# Reshaping a nanobody's contacts with a RusA-like resolvase

The target is a Holliday junction resolvase RusA-like endonuclease from Desulfovibrionaceae.

Target sequence: MKLVVKIVPKAQMRARHGVVNGFSRTYKDKRQAAEEEALMTLLGPYQPTQPFQGQLLLGVKAFLPIPSSKTKTFKNLARKGVVRPTTKPDLDNLLKHVKDCLSKLRFWEDDKLVVGYLPHTGKYYSDEPRWEIEILECPHV

Starting nanobody sequence: EVQLVESGGGVVQPGGSLRLSCVASRIDVSLSIMAWYRQTPGNQRDWLATIYRSGIINYADSVKGRFTVSRDNAKNTVYLQMNSLRPEDTALYYCRDKDDGYWGQGTLVTVSS

Computed backbone of the complex, before any changes:
């Protein structure tokens, strides 16, 4: 399965802790909940009728906007994938955001089925900010 | 702690209609991402539809145009209106809270040929 999701990639924020309706619990702020729902809404049409069940490899490319303040040389190298983002958001937080959304949509029974990442998983620059997501059933080899 | 209780299942003829209800307790459906699934014996649960907090709804292709999801926040209830029912719609129908992964007990729909 290969997906292209045309939204600016966002990273997951830290969970908050507090009292909700008289109970102590972990919760998200409203901004994180809205960003999560925005990605889930765009992924939703691709939701499989049944979740993937076997071993999975996950590929995630986060294409971030090229900063407008950079030189023309930098922007050209960024478009070619030679220069890649070294600033926030962190790759681990980007991956957690995508995996949590895919899990809530039940693309897989449990995210522990993801046994590895595809080689091009990472952060990139593009004039067209987007997620590119690939879910591959892992061959027995 | 969280409970989802489906109701409204029954026996109906092909071409008929049913309205399923999912009453939630200890969560607020207006602040939740809710979904409908169905299951036939020996198979996994099939996704049918999702209603998001915003009110946006996604449908599986197999039910698009025949099934409609809605909610009543005052009754803390999510509905599945099923029209133009077919024998292949015979299944146990489940409500799910997708935020935390809770399932209801299911309600049986039988479409007799």

Everything here is computed, not measured: the structures are models, and each change in binding reflects how a structure prediction model rates that variant's interface.

## D99E

Residues are numbered straight along each chain as shown. D99 sits in the binder's CDR3, where it only just reaches the target's K104. The change to glutamate keeps the negative charge and lengthens the side chain.

True or false: D99E makes the nanobody a weaker binder of the target.

Result: False; its binding is predicted to barely shift. E99 forms a salt bridge with the target's K104, but it also comes close to the target's E36, another acid. The attraction and the repulsion may roughly cancel. The starting design remains the current lead.

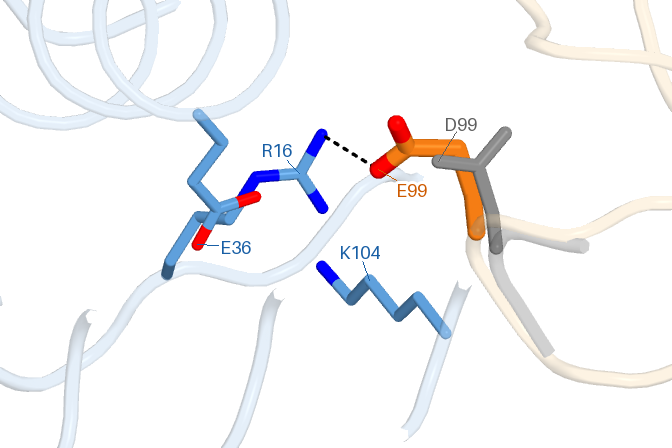
Close-up of D99E with the target's R16, E36 and K104; the old side chain is gray, the new one orange and the target's residues blue. Each close-up shows one of several predicted models, with close polar atoms joined by dashes; the text counts only contacts that most of the models share.

## I33L

I33, in CDR1, packs against the target's M40. Leucine is just as greasy and about the same size, but branches differently.

True or false: I33L strengthens binding to the target.

Result: False; binding is predicted to get weaker. The model doesn't settle on a reliable placement for this variant, so there are no new contacts to read. Since size and polarity hardly change, the shape of the side chain may matter here. The starting design stays in the lead.

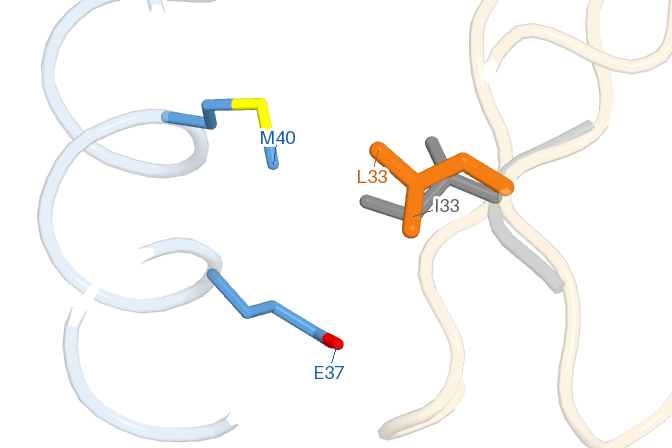
Close-up of I33L with the target's E37 and M40.

## Y52F

Y52, in CDR2, packs on the target's E37, M40 and T41, and its side chain hydrogen-bonds to the backbone of M40. Phenylalanine keeps the ring and drops the hydroxyl.

Is there any binding penalty from Y52F?

Result: None; the prediction is a bonus. F52 loses the hydrogen bond but keeps all three packing contacts and adds the target's L105. Nearby, the binder's T50 gains a hydrogen bond to the target's Q47, while S54 loses one of its bonds to E37. An apolar ring probably suits the greasy side chains of M40 and L105. Y52F becomes the current lead.

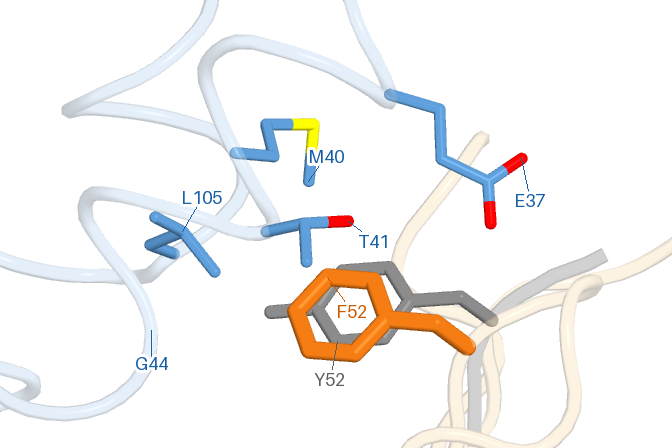
Close-up of Y52F with the target's E37, M40, T41, G44 and L105.

## N58H + K98G

Two changes arrive together. N58, in CDR2, packs on the target's G44 and P45. K98, in CDR3, packs on L105 and hydrogen-bonds through its side chain to Q47 and to the backbone of L105.

In terms of binding, is the N58H + K98G variant an improvement or a regression over the current lead?

Result: An improvement, according to the model. H58 packs on the same two target residues, while G98 does little more than graze K104. The binder's R96 gains a side-chain hydrogen bond to the backbone of K104. Removing a lysine also takes positive charge away from a stretch of target that holds K104 and R106, which may help. The two changes can't be credited separately. The current lead now carries F52, H58 and G98.

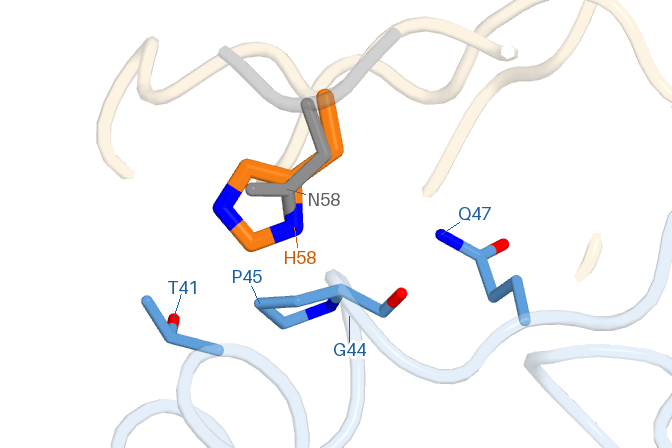
Close-up of N58H with the target's T41, G44, P45 and Q47.

## T50Q + R96F

T50, in CDR2, hydrogen-bonds to the target's Q47. R96, in CDR3, hydrogen-bonds to the backbone of K104 and packs on R106, despite the matching positive charge there.

Should I expect T50Q + R96F to leave binding to the target intact, or change it?

Result: Change it, and much for the worse, the model predicts. Q50 keeps the bond to Q47, and F96 still packs on R106. What disappears is the hydrogen bond to K104's backbone, which phenylalanine's side chain can't make, along with one from the binder's W47 to Q47. Those losses may explain the drop, though the pair leaves each change's share open. The lead is unchanged.

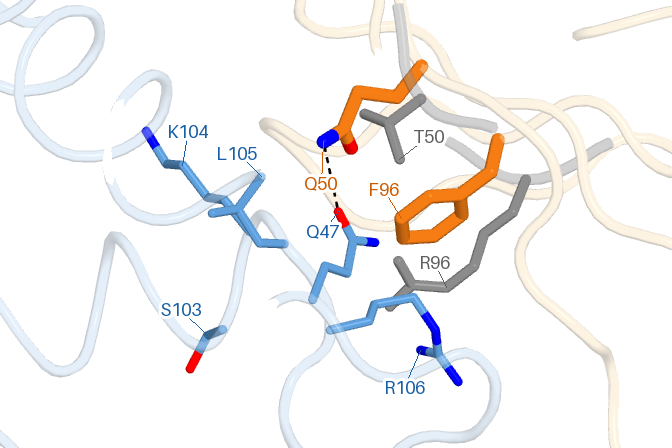
Close-up of T50Q and R96F with the target's Q47, S103, K104, L105 and R106.

## G98D

G98, in CDR3, has only a slight contact with the target's K104. Aspartate adds a negative charge beside that lysine.

Does the G98D variant retain less affinity for the target than the current lead?

Result: No, it is predicted to retain the same. D98 reaches K104 and L105 only lightly. Around it, the binder's Y37 gains a hydrogen bond to Q47 as T50 loses one, and H58 picks up T41 as F52 lets go of L105. The charge is favorable on paper, but so light a contact probably contributes little. The lead keeps G98.

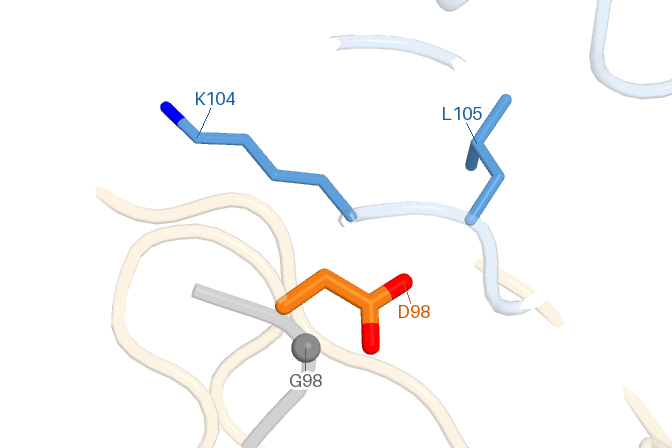
Close-up of G98D with the target's K104 and L105.

## S54E

S54, in CDR2, holds the target's E37 through a hydrogen bond from its own backbone. Glutamate brings a longer, negatively charged side chain to a spot facing an acid.

True or false: S54E makes the nanobody a weaker binder of the target.

Result: False; the model sees hardly any shift in binding. E54 keeps the backbone hydrogen bond, and its side chain packs on E37. Two acids side by side are not a natural match, but the surviving backbone bond may be what counts. The lead stands.

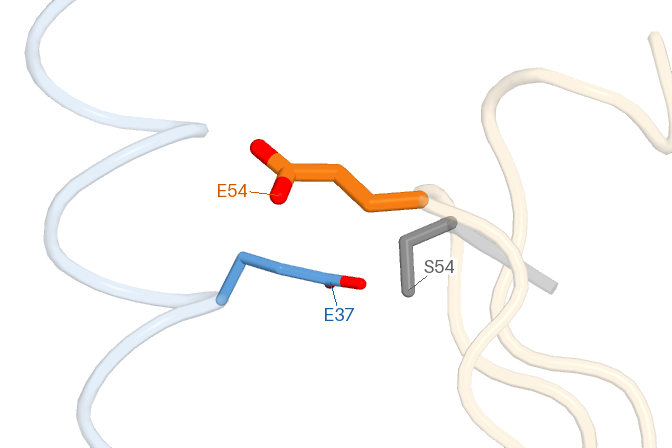
Close-up of S54E with the target's E37.

## R96Y + G98D

R96 again loses its place, this time to tyrosine, so its hydrogen bond to K104's backbone and its packing on R106 are both at stake. G98, which lightly touches K104, becomes aspartate.

True or false: R96Y + G98D strengthens binding to the target.

Result: False; binding is predicted to get much weaker. The model gives no trustworthy placement, so neither new residue's contacts can be read. G98D alone made almost no difference in this same lead, which points to R96Y, or to the pairing. Losing arginine's hydrogen bond is a plausible cause. The lead is kept.

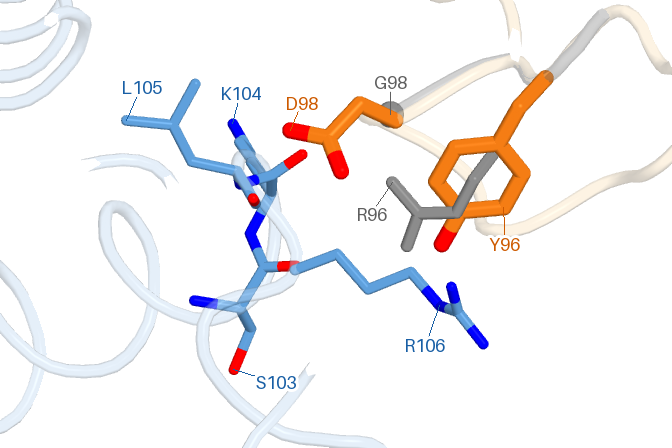
Close-up of R96Y and G98D, with the variant laid onto the earlier design's pose, and the target's S103, K104, L105 and R106.

## F52Y

This change puts the starting residue back at position 52, now alongside H58 and G98. F52 packs on the target's E37, M40, T41 and L105.

Is there any binding penalty from F52Y?

Result: None, and no bonus either, by the model's reckoning. Y52 packs on the same four residues, and the restored hydroxyl makes no hydrogen bond to the target. H58 gains contact with T41, while T50 loses its bond to Q47. With the packing preserved, the hydroxyl seems to matter little in this setting. The lead keeps F52.

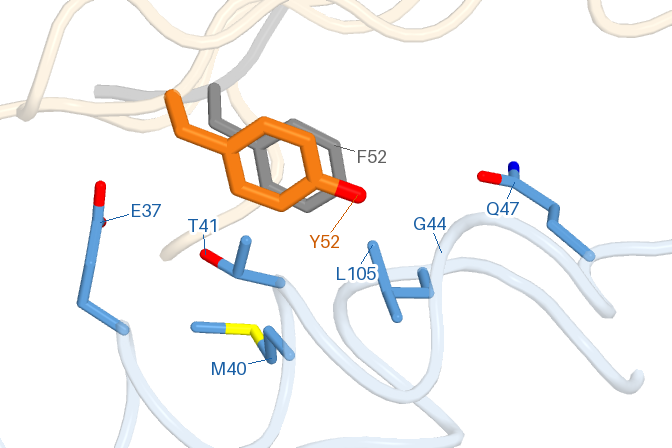
Close-up of F52Y with the target's E37, M40, T41, G44, Q47 and L105.

## I33P + F52W

I33 packs on the target's M40, and F52 covers E37, M40, T41 and L105. Proline is a smaller, more rigid residue; tryptophan is a larger aromatic one.

In terms of binding, is the I33P + F52W variant an improvement or a regression over the current lead?

Result: A regression, and a large one by prediction. W52 holds all four of its neighbors, but P33 has no lasting contact with the target. The binder's W47 also stops packing on T49, and T50 loses its bond to Q47. The lost apolar contact with M40 probably hurts, but the pair doesn't show how much each change costs. The lead is untouched.

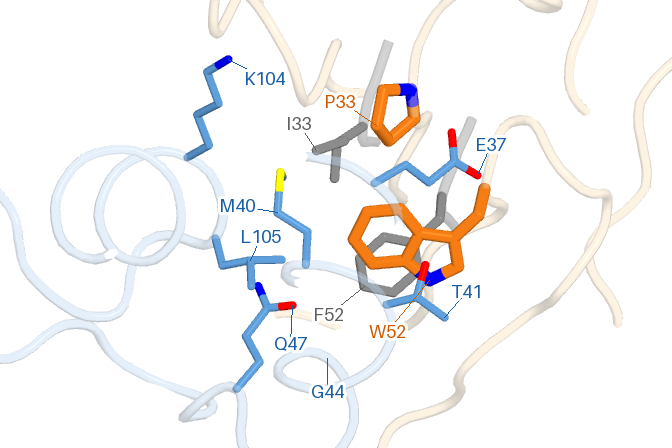
Close-up of I33P and F52W with the target's E37, M40, T41, G44, Q47, K104 and L105.

## T50Y

T50 is a small residue whose side chain hydrogen-bonds to the target's Q47. Tyrosine is far bulkier.

Should I expect T50Y to leave binding to the target intact, or change it?

Result: Change it, with a large predicted loss. Y50 makes contacts of its own, packing on L105 and hydrogen-bonding to the backbones of K104 and L105. But the whole pose shifts, and the binder's W47 loses its bond to Q47 and both its packing and its backbone pairing with T49. The added bulk probably forces the shift. The lead keeps T50.

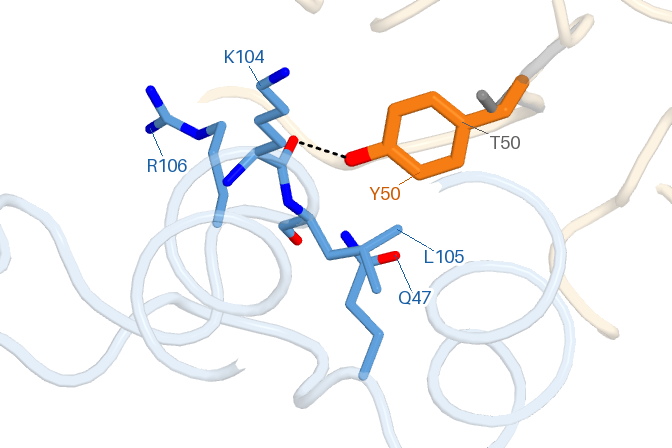
Close-up of T50Y, with the old binder laid onto the new pose, and the target's Q47, K104, L105 and R106.

## S54A

S54 returns, again with its backbone hydrogen bond to the target's E37. Alanine removes the hydroxyl and leaves a small side chain.

Does the S54A variant retain less affinity for the target than the current lead?

Result: No, the model has it holding the same. A54 makes the same backbone bond to E37, which doesn't depend on the side chain's hydroxyl. That would also fit the result for glutamate here. The lead keeps S54.

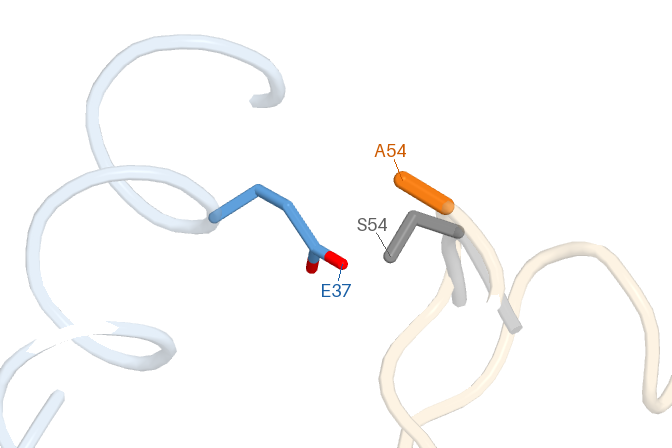
Close-up of S54A with the target's E37.

## F52W + G98S

F52, with its four packing partners, becomes tryptophan, and G98, at the edge of K104, becomes serine.

True or false: F52W + G98S makes the nanobody a weaker binder of the target.

Result: True, it is predicted to become much weaker. W52 still packs on M40, T41 and L105 but loses E37, and S98 touches K104 as lightly as glycine did. The binder's I56 loses T41, and T50 loses Q47. Tryptophan's bulk may disturb its neighbors, though serine's part isn't isolated. The lead holds.

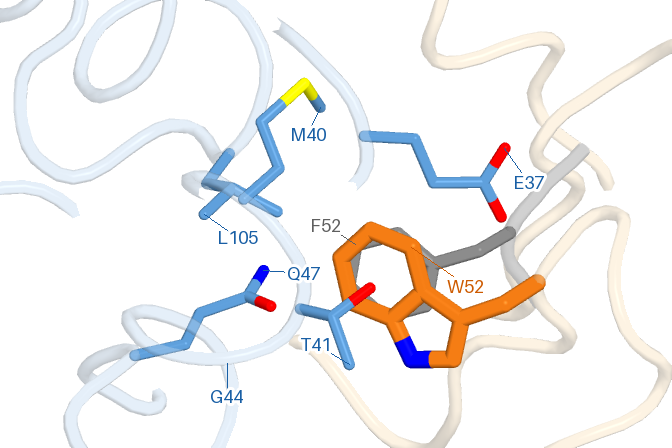
Close-up of F52W with the target's E37, M40, T41, G44, Q47 and L105.

## I33L + G98Y

I33, which packs on M40, becomes leucine once more, and G98, beside K104, becomes a large aromatic residue.

True or false: I33L + G98Y strengthens binding to the target.

Result: False; the model expects much weaker binding. It offers no dependable placement for either side chain, so the contacts can't explain the loss. I33L alone was already predicted to weaken the starting design, but the effect of G98Y by itself is unknown. The lead carries on.

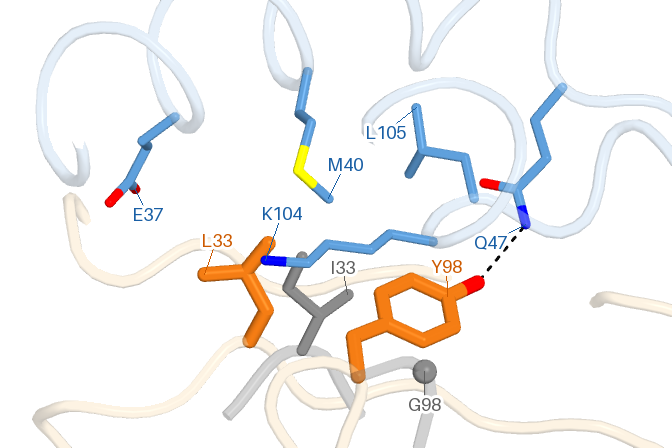
Close-up of I33L and G98Y with the target's E37, M40, Q47, K104 and L105.

## F52L

F52 packs on the target's E37, M40, T41 and L105. Leucine is still apolar, but smaller and without a ring.

Is there any binding penalty from F52L?

Result: None; it is a predicted bonus. L52 keeps M40 and T41 but gives up E37 and L105. Its neighbors take up some contacts: S54 now packs on E37, and H58 on T41. A compact apolar side chain may satisfy M40 while leaving the residues around it more room. The current lead now carries L52, H58 and G98.

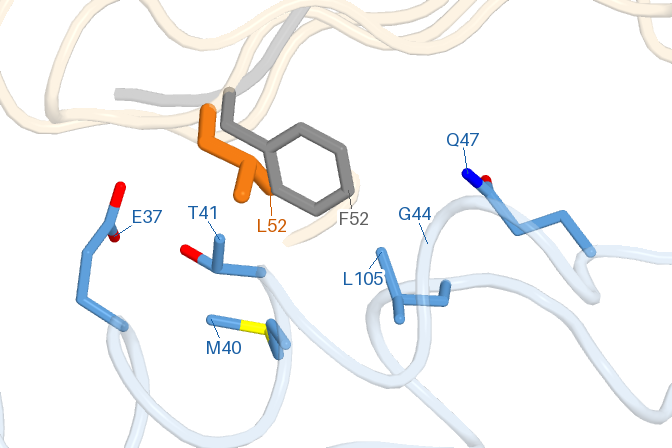
Close-up of F52L with the target's E37, M40, T41, G44, Q47 and L105.

## D28Y

D28, in CDR1, lies at the margin of the interface, brushing the target's V20 and N21.

In terms of binding, is the D28Y variant an improvement or a regression over the current lead?

Result: Neither; it is predicted to perform on par. Y28 makes only a faint contact with the target's Y27, and the binder's S32 gains a hydrogen bond to R25. A residue so lightly engaged before and after probably has little influence. The lead keeps D28.

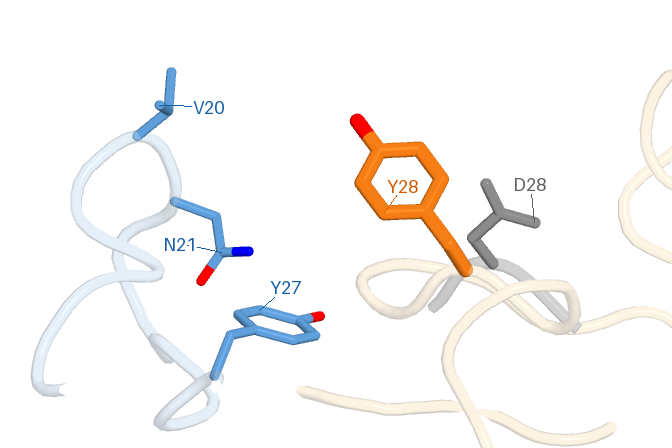
Close-up of D28Y with the target's V20, N21 and Y27.

## The design at the end

The best design differs from the start by Y52L, N58H and K98G, and is predicted to bind far more strongly.

Final nanobody sequence: EVQLVESGGGVVQPGGSLRLSCVASRIDVSLSIMAWYRQTPGNQRDWLATILRSGIIHYADSVKGRFTVSRDNAKNTVYLQMNSLRPEDTALYYCRDGDDGYWGQGTLVTVSS

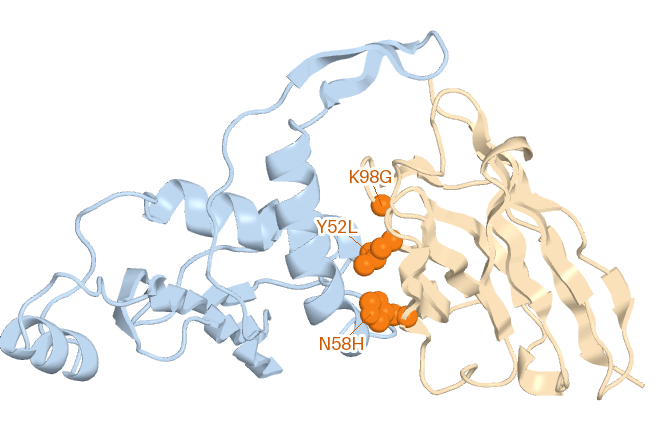
The whole final complex, with the target pale blue, the binder pale orange and the side chains that differ from the start shown as orange spheres.

## What this target wants from a binder

The predictions favor a modest apolar side chain at binder position 52, over the target's M40 and T41. Leucine fares best, phenylalanine beats tyrosine in the starting design but only matches it later, and tryptophan appears only in pairs that fail. Position 33 favors isoleucine, also against M40; leucine alone is weaker, and proline was tried only in a losing pair.

Position 50 favors a small polar residue such as threonine, which can bond to Q47. Tyrosine there shifts the pose, while glutamine remains unresolved. Keeping R96 looks wise, since both variants that replace it with an aromatic residue fall sharply, though each carries a second change.

Position 54 is forgiving, because its backbone makes the bond to E37. Histidine at 58 and glycine at 98 came in together, so their separate value is unknown; aspartate at 98 is tolerated.

Charge should complement the target. In the final model, the binder's R53 pairs with the acids E36 and E37, D97 and D100 pair with R25, and D99 pairs with K104. The framework residues Q44, D46 and W47 hold the loop from Q47 to Q53. None of these was varied except D99, where glutamate did equally well, so their importance is inferred from contacts alone. Above all, the predictions advise against bulk at position 50 and against giving up the apolar contact with M40.